# Shaping a nanobody to a helical protein surface

A lone phenylalanine marks one edge of this binding site, sitting in a loop just beyond helices that expose leucines and isoleucines among charged residues. The target is a cytoplasmic protein, possibly a single domain of it, and the binder is a nanobody with three variable loops, CDR1 to CDR3. All structures and binding effects here are model predictions, so experiments might show something different.

Target sequence: MEINPDREKLIELAHYRMPFGKYKGRYLVDLPEPYLVWFQQKGFPDGKLGDLLRSMLEIKTNSLESIIRKIQKHFPKETR

Starting nanobody: QVQLVESGGGSVQAGGSLRLSCAASGSIPRSYILGWFRQAPGKEREGVAALILGLNLEYYANSVKGRFTVSLDNAKNTVYLQMNSLKPEDTALYYCAAFRFRSGSSYSSRLYAYWGQGTQVTVSA

Folding the sequences together gives this model.
Amino acid sequence: MEINPDREKLIELAHYRMPFGKYKGRYLVDLPEPYLVWFQQKGFPDGKLGDLLRSMLEIKTNSLESIIRKIQKHFPKETR
Amino acid sequence: QVQLVESGGGSVQAGGSLRLSCAASGSIPRSYILGWFRQAPGKEREGVAALILGLNLEYYANSVKGRFTVSLDNAKNTVYLQMNSLKPEDTALYYCAAFRFRSGSSYSSRLYAYWGQGTQVTVSA
Repeated sequence: MEINPDREKLIELAHYRMPFGKYKGRYLVDLPEPYLVWFQQKGFPDGKLGDLLRSMLEIKTNSLESIIRKIQKHFPKETR
Repeated sequence: QVQLVESGGGSVQAGGSLRLSCAASGSIPRSYILGWFRQAPGKEREGVAALILGLNLEYYANSVKGRFTVSLDNAKNTVYLQMNSLKPEDTALYYCAAFRFRSGSSYSSRLYAYWGQGTQVTVSA
């Protein structure tokens, strides 16, 4: 069984939690779209978080939220 | 980079079938969401059907479940949309799109969207 790096990135996007701010601790898919648009207007953070927020805005604006929720359901992350 | 070219659109009577093709150039094996979107006049573009590559998952909008099937031919780098039992409300410009992560550390977690130019599907009553 091979690990596809792009597979892991999509699963990570689906399970990543906001690390600060008004919605700290929420899955990125659960962030309101206006909040993501605010980042687009003000500038996304540098690095991984910024990339993931950009990715989530792209998903929401293309009505693909259901795909993220499907990934969460079929590929749950274990907490240990 | 990925270039997408749609084909197979046309006019058909209600109840008919069409098969759309989306030929992709470039390196597709890393595309994660490869699918079909549509936009009718005066409406927002909506997702129709998609393959979530690498996770072996499929997505269908509720309005097309049971009528449309999305599939991929890896050898031809082509994604298909088989549309059966077509209805006038399926009339729209249909786009193929790929959402993928790009190589490189500065873009490693960013999902990029690549769009085709669209192919028209018209379903008459």

Numbering runs sequentially along each chain, without an antibody scheme. Every substitution is in the binder, and each variant is compared with the parent sequence, the best design up to that point.

## 1. Ile52 to Phe and Arg110 to Glu

This variant is predicted to bind the target far less avidly than the parent sequence. In the parent, Ile52 of CDR2 rests on target Ile67, while Arg110 of CDR3 lies against target Asp51 and the like-charged Arg54. The variant has no reliable modeled pose. A phenyl ring may crowd the first site, and glutamate may trade repulsion from Arg54 for repulsion from Asp51, but the effects cannot be separated.

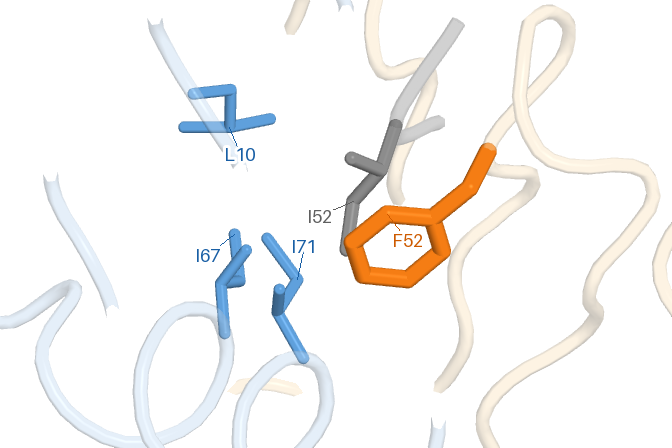
Ile52 to Phe near target Leu10, Ile67 and Ile71, with the old side chain gray, the new one orange and target residues blue. Each close-up shows one of several predicted models, with close polar atoms joined by dashes; the text follows the consensus of the predictions, so the two can differ.

## 2. Leu55 to Val and Glu58 to Tyr

With these CDR2 substitutions, the binder is expected to bind about as tightly as before. Leu55 touches target Arg7, Ile11, Ile71 and Phe75, whereas the shorter valine reaches only Ile11 and Phe75. Position 58 hydrogen bonds to target Lys70 through the backbone, and that bond survives the new side chain. The parent stays.

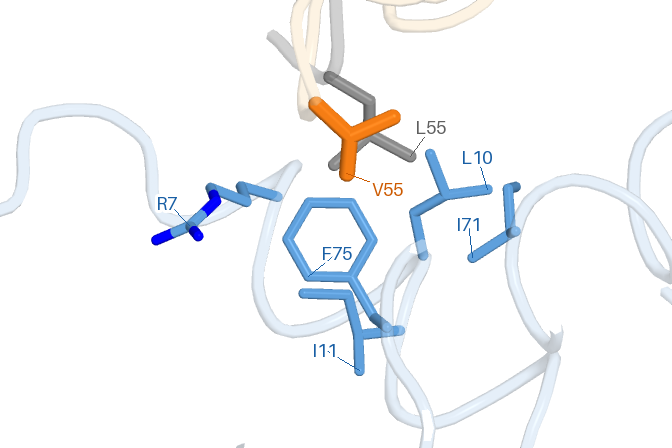
Leu55 to Val with target Arg7, Leu10, Ile11, Ile71 and Phe75.

## 3. Ile52 to Leu

Per the model, Ile52 to Leu probably does little to alter affinity. Leucine keeps the contact with target Ile67 and adds Ile71, which the binder's Leu57 meanwhile loses. An aliphatic side chain of the same size seems to serve equally well, and the parent is retained.

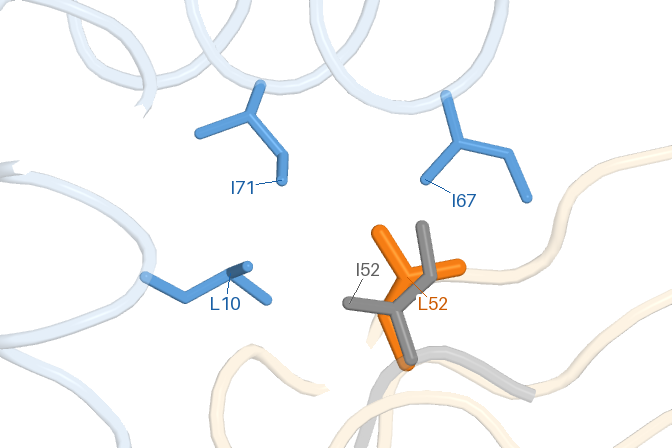
Ile52 to Leu with target Leu10, Ile67 and Ile71.

## 4. Phe99 to Lys and Ser106 to Tyr

The predicted outcome of these CDR3 substitutions is a greatly destabilized complex. In the parent, Phe99 lies against target Glu58, Asn62 and Leu64, and Ser106 only grazes target Asp51. The variant cannot be placed with confidence. Burying a charge beside Leu64 could be costly, although the bulky tyrosine may also contribute.

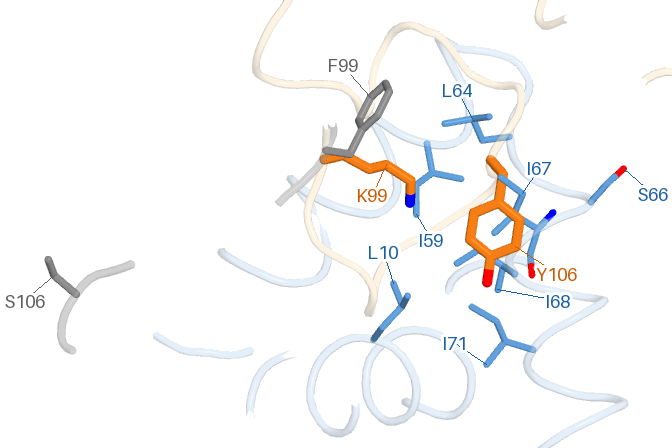
Phe99 to Lys and Ser106 to Tyr, laid onto the earlier design's pose, with target residues including Ile59, Leu64 and Ile67.

## 5. Tyr59 to Leu and Ser109 to Met

The modeled complex suggests that this pair loosens binding. In CDR2, Leu59 keeps the tyrosine's contacts with target Ser66 and Ile67 and adds Lys70. In CDR3, Met109 keeps a backbone hydrogen bond to target Ser55 but leaves Asp51 and Leu52 for Lys9 and Ser55.

The whole pose shifts. The binder's Arg110 gains a salt bridge to target Glu58, while framework Phe37 loses target Leu64. The new contacts apparently fail to compensate, and the parent stays.

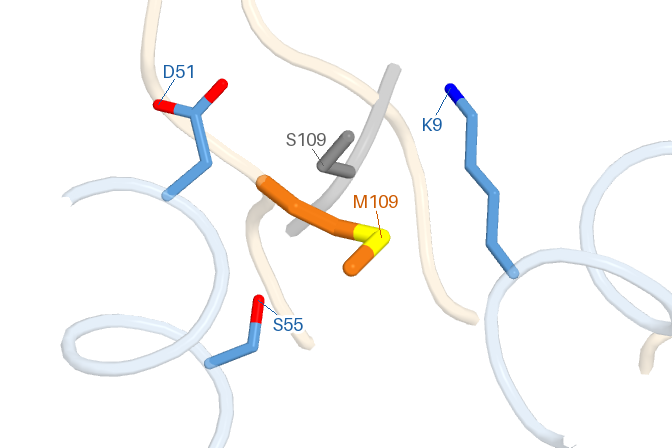
Ser109 to Met, with the old binder laid onto the new pose, near target Lys9, Asp51 and Ser55.

## 6. Arg30 to Ser and Gly54 to Met

This variant is predicted to bind more avidly than the parent. Gly54 in CDR2 offers only a backbone hydrogen bond to target Arg7. Methionine keeps that bond and lays its flexible, nonpolar side chain against target Asp6, Arg7 and Leu10. In CDR1, Arg30 has no lasting contact, and serine brushes target Asn4.

Elsewhere, the binder's Ile52 reaches target Ile71 and its Phe101 reaches Leu13, although backbone bonds to target Lys9 and Lys70 disappear. Added nonpolar burial is a plausible explanation, but neither substitution is isolated. Both enter the parent sequence.

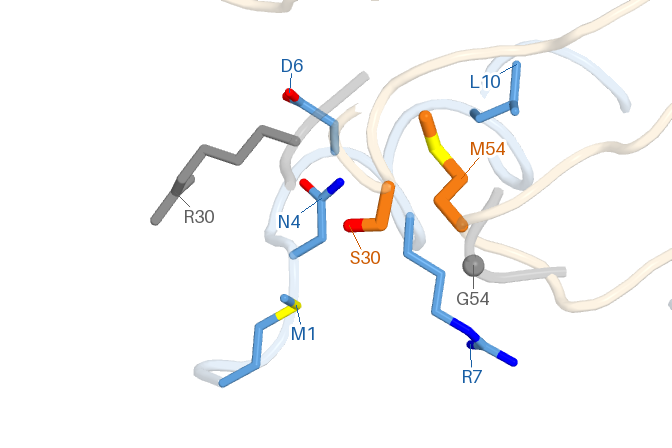
Gly54 to Met and Arg30 to Ser with target Met1, Asn4, Asp6, Arg7 and Leu10.

## 7. Ile52 to Pro

With Ile52 to Pro, the binder is expected to bind much less tightly. Isoleucine covers target Ile67 and Ile71, whereas proline loses both and only skims Leu10. Proline also restricts the backbone and lacks an amide hydrogen, so it may distort CDR2. Since leucine is tolerated, this position seems to want aliphatic reach toward the target's isoleucines. Ile52 stays.

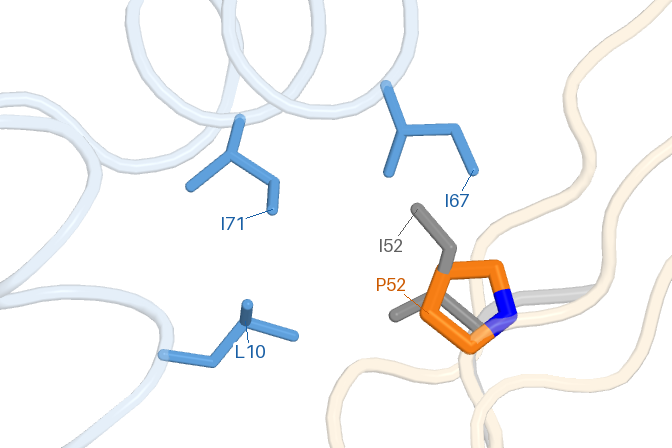
Ile52 to Pro with target Leu10, Ile67 and Ile71.

## 8. Met54 to Ser and Phe99 to Val

Per the model, this pair probably lowers affinity. Ser54 still touches target Arg7 but gives up the backbone bond to it, along with the contacts to Asp6 and Leu10. Val99 keeps target Leu64 and loses Asn62. Both side chains cover less surface, so either could account for the loss, and neither is kept.

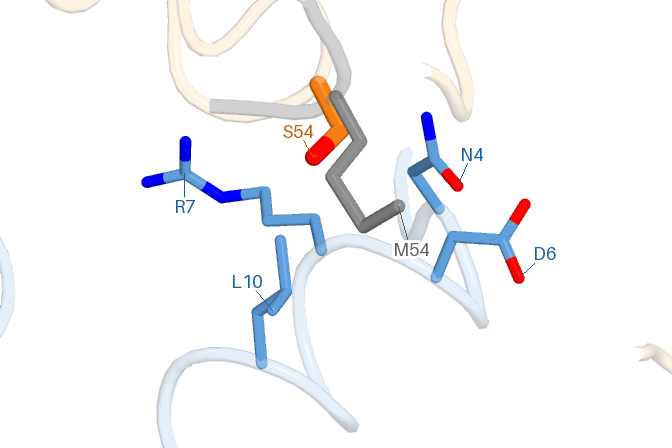
Met54 to Ser with target Asn4, Asp6, Arg7 and Leu10.

## 9. Met54 to Ser and Tyr59 to Leu

The predicted outcome of this CDR2 pair is a severely destabilized complex. In the current parent, Tyr59 hydrogen bonds to target Ser66 and lies along Ile67 and Lys70. Leucine cannot form that side-chain bond, and serine lacks methionine's reach toward target Leu10. No dependable pose emerges, perhaps because both supports weaken at once. The parent stays.

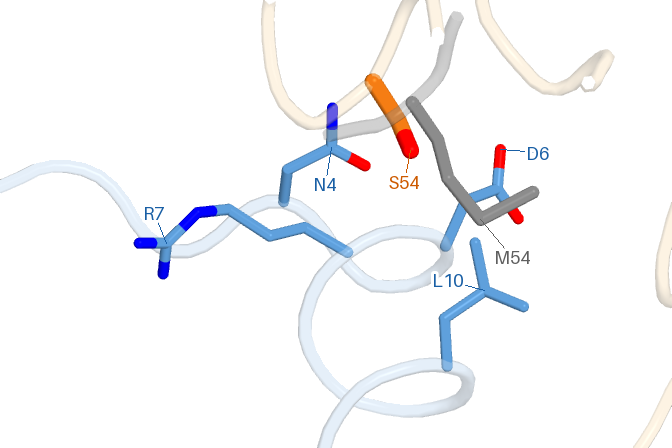
Met54 to Ser beside target Asn4, Asp6, Arg7 and Leu10.

## 10. Asn56 to Asp and Tyr107 to Gly

The modeled complex suggests that these substitutions tighten binding. Position 56 in CDR2 has no persistent target contact as either residue. In CDR3, Tyr107 presses on target Asp51, while glycine only lightly meets Asp51 and Arg54. The contacts do not explain the gain, though glycine may let the loop settle more comfortably. Both substitutions are carried forward.

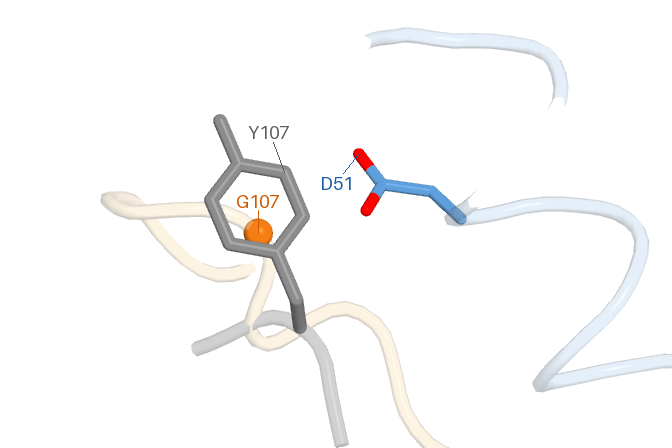
Tyr107 to Gly, with the old binder laid onto the new pose, near target Asp51.

## 11. Tyr112 to Thr

The Tyr112 to Thr variant is predicted to bind about as well as the parent. Neither side chain at this CDR3 position engages the target consistently, so the ring seems dispensable. The parent is unchanged.

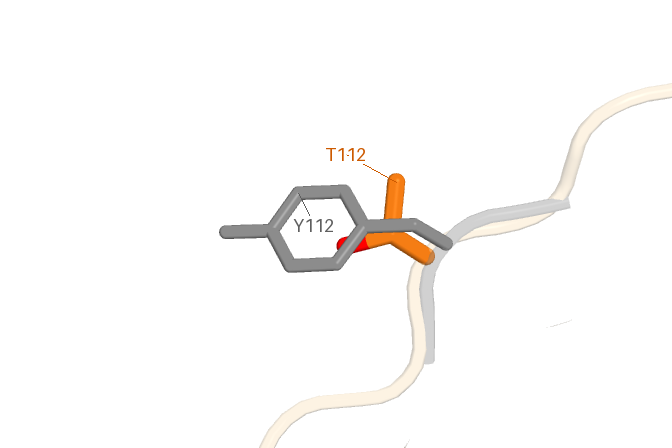
Tyr112 to Thr, with no target residue close enough to draw.

## 12. Arg100 to Glu

With Arg100 to Glu, the binder is expected to bind about as tightly. This CDR3 residue sits between Phe99 and Phe101, which both touch the target, yet it makes no stable contact before or after. That probably explains why a charge reversal matters so little. Arg100 remains.

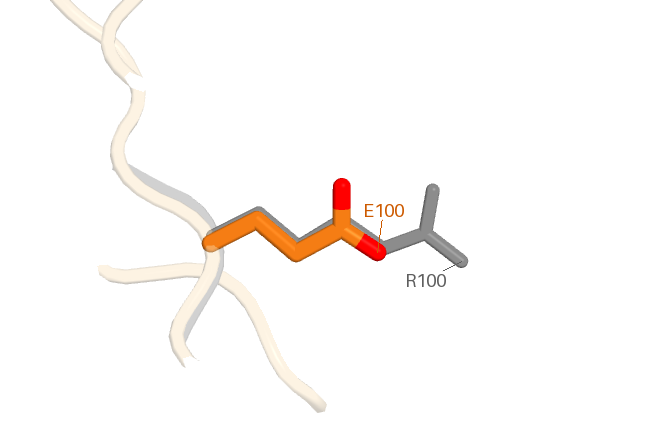
Arg100 to Glu, with no target residue within drawing range.

## 13. Phe99 to Val and Tyr112 to Thr

Per the model, this pair probably leaves affinity much as it is, so the parent stays. Val99 again holds target Leu64 and loses Asn62, which the binder's Ala113 now touches. Thr112 remains out of contact. A smaller nonpolar residue therefore seems adequate at 99, which points to Met54 to Ser as the likelier cause of the loss in variant 8.

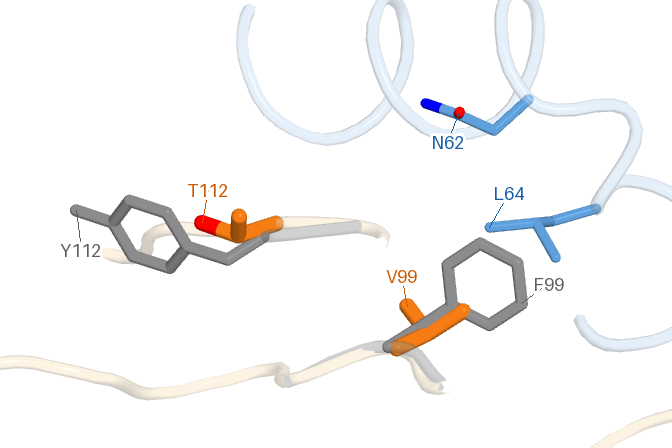
Phe99 to Val and Tyr112 to Thr with target Asn62 and Leu64.

## 14. Leu55 to Phe and Phe99 to Trp

The predicted outcome of these substitutions is a much less stable complex. Each larger ring keeps its predecessor's partners: target Arg7, Leu10, Ile11, Ile71 and Phe75 for position 55, and Asn62 and Leu64 for position 99. However, the binder's Ile52 and Leu57 both lose target Ile71, and its Tyr59 loses the hydrogen bond to Ser66. One or both rings may prop the surfaces apart. Neither is kept.

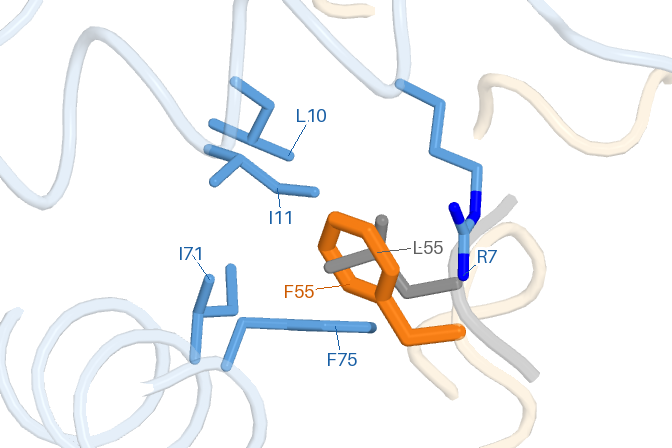
Leu55 to Phe with target Arg7, Leu10, Ile11, Ile71 and Phe75.

## 15. Leu34 to Val and Tyr112 to Thr

The modeled complex suggests that this pair tightens binding. Neither position, 34 in CDR1 or 112 in CDR3, holds a target contact before or after. Thr112 alone makes little difference on the same parent, which implicates Val34, by itself or in combination. Any effect is presumably indirect, perhaps through the nanobody's internal packing. Both join the parent sequence.

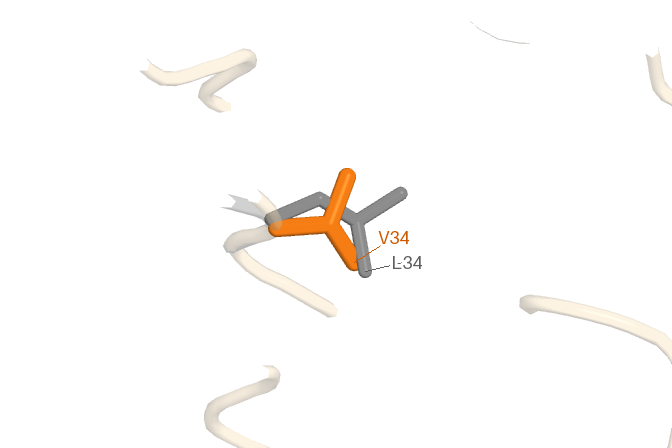
Leu34 to Val, with no target residue near enough to show.

## 16. Phe101 to Asn and Ser108 to Thr

This CDR3 variant is predicted to bind about as well as the parent. Asn101 exchanges the ring's contacts with target Lys9, Leu10 and Leu13 for a hydrogen bond to the backbone of Asp6. Ser108 only grazes target Asp51, whereas threonine sits against Asp51 and Leu52. The binder's Ser105 and Ser106 also gain hydrogen bonds to Asp51. Polar gains may offset the lost nonpolar contact, and the parent stays.

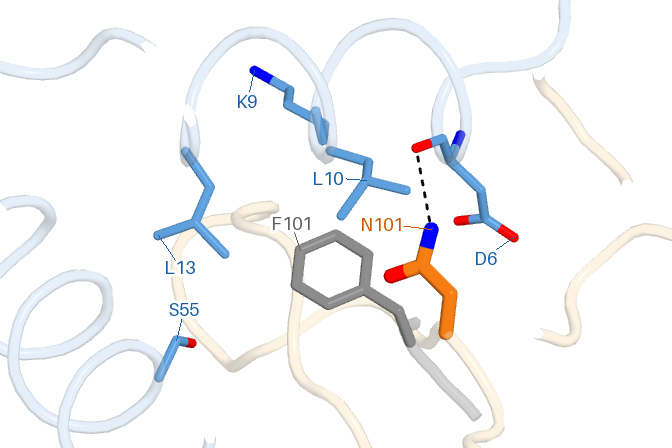
Phe101 to Asn with target Asp6, Lys9, Leu10, Leu13 and Ser55.

## 17. Pro29 to Asp

With Pro29 to Asp, the binder is expected to bind more tightly. This CDR1 position has no regular target contact in either form, but CDR3 responds: Phe101 reaches target Asp6, the Gly107 backbone bonds to Lys9, and Ser108 bonds to Asp51. Framework Arg45 loses a bond to the backbone of target Thr61. Removing proline may let the loops readjust, and the substitution is kept.

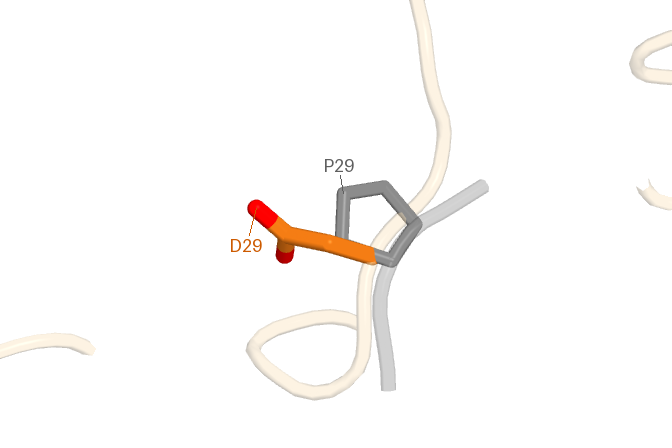
Pro29 to Asp, with no target residue close enough to appear.

## What this target wants from a binder

Variant 17 is the best design overall and is predicted to bind far better than the start, with a confidently modeled interface. It carries Pro29 to Asp, Arg30 to Ser, Leu34 to Val, Gly54 to Met, Asn56 to Asp, Tyr107 to Gly and Tyr112 to Thr.

Final sequence: QVQLVESGGGSVQAGGSLRLSCAASGSIDSSYIVGWFRQAPGKEREGVAALILMLDLEYYANSVKGRFTVSLDNAKNTVYLQMNSLKPEDTALYYCAAFRFRSGSSGSSRLTAYWGQGTQVTVSA

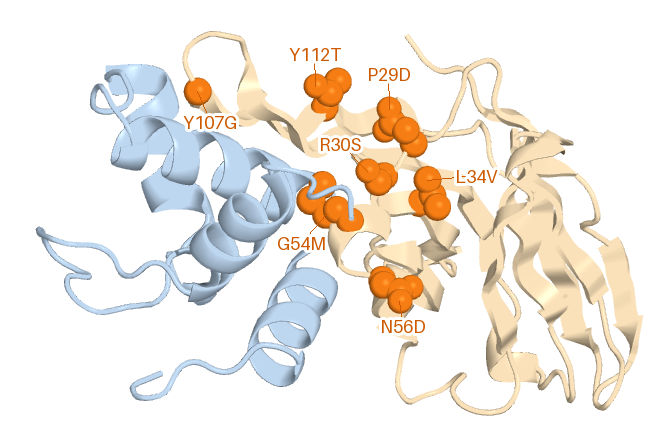
The final complex, with the target pale blue, the binder pale orange and side chains that differ from the start as orange spheres.

The predictions favor a CDR2 that covers the target's nonpolar patch with aliphatic side chains. Isoleucine or leucine at 52 meets target Ile67 and Ile71, methionine at 54 reaches Leu10, and Leu55 and Leu57 extend the cover toward Phe75 and His74. Tyr59 adds a ring with a hydroxyl for target Ser66. In CDR3, position 99 suits a nonpolar residue, phenylalanine or valine, against target Leu64, which the binder's Phe37 and Leu111 also touch.

Around this core, the final model uses small or polar binder residues. Ser30 bonds to target Asn4, Ser103 to Asp6 and Lys9, and Gly107 to Lys9, while Ser108 and Arg110 engage Asp51. Phe101 covers target Leu10 and Leu13 but appears replaceable when polar contacts compensate. Positions without direct contact, such as 29 and 34, can matter too.

The clearest thing to avoid is proline at 52. With less certainty, because they come from paired substitutions, the predictions also disfavor phenylalanine at 52 or 55, lysine or tryptophan at 99, serine at 54 and leucine at 59.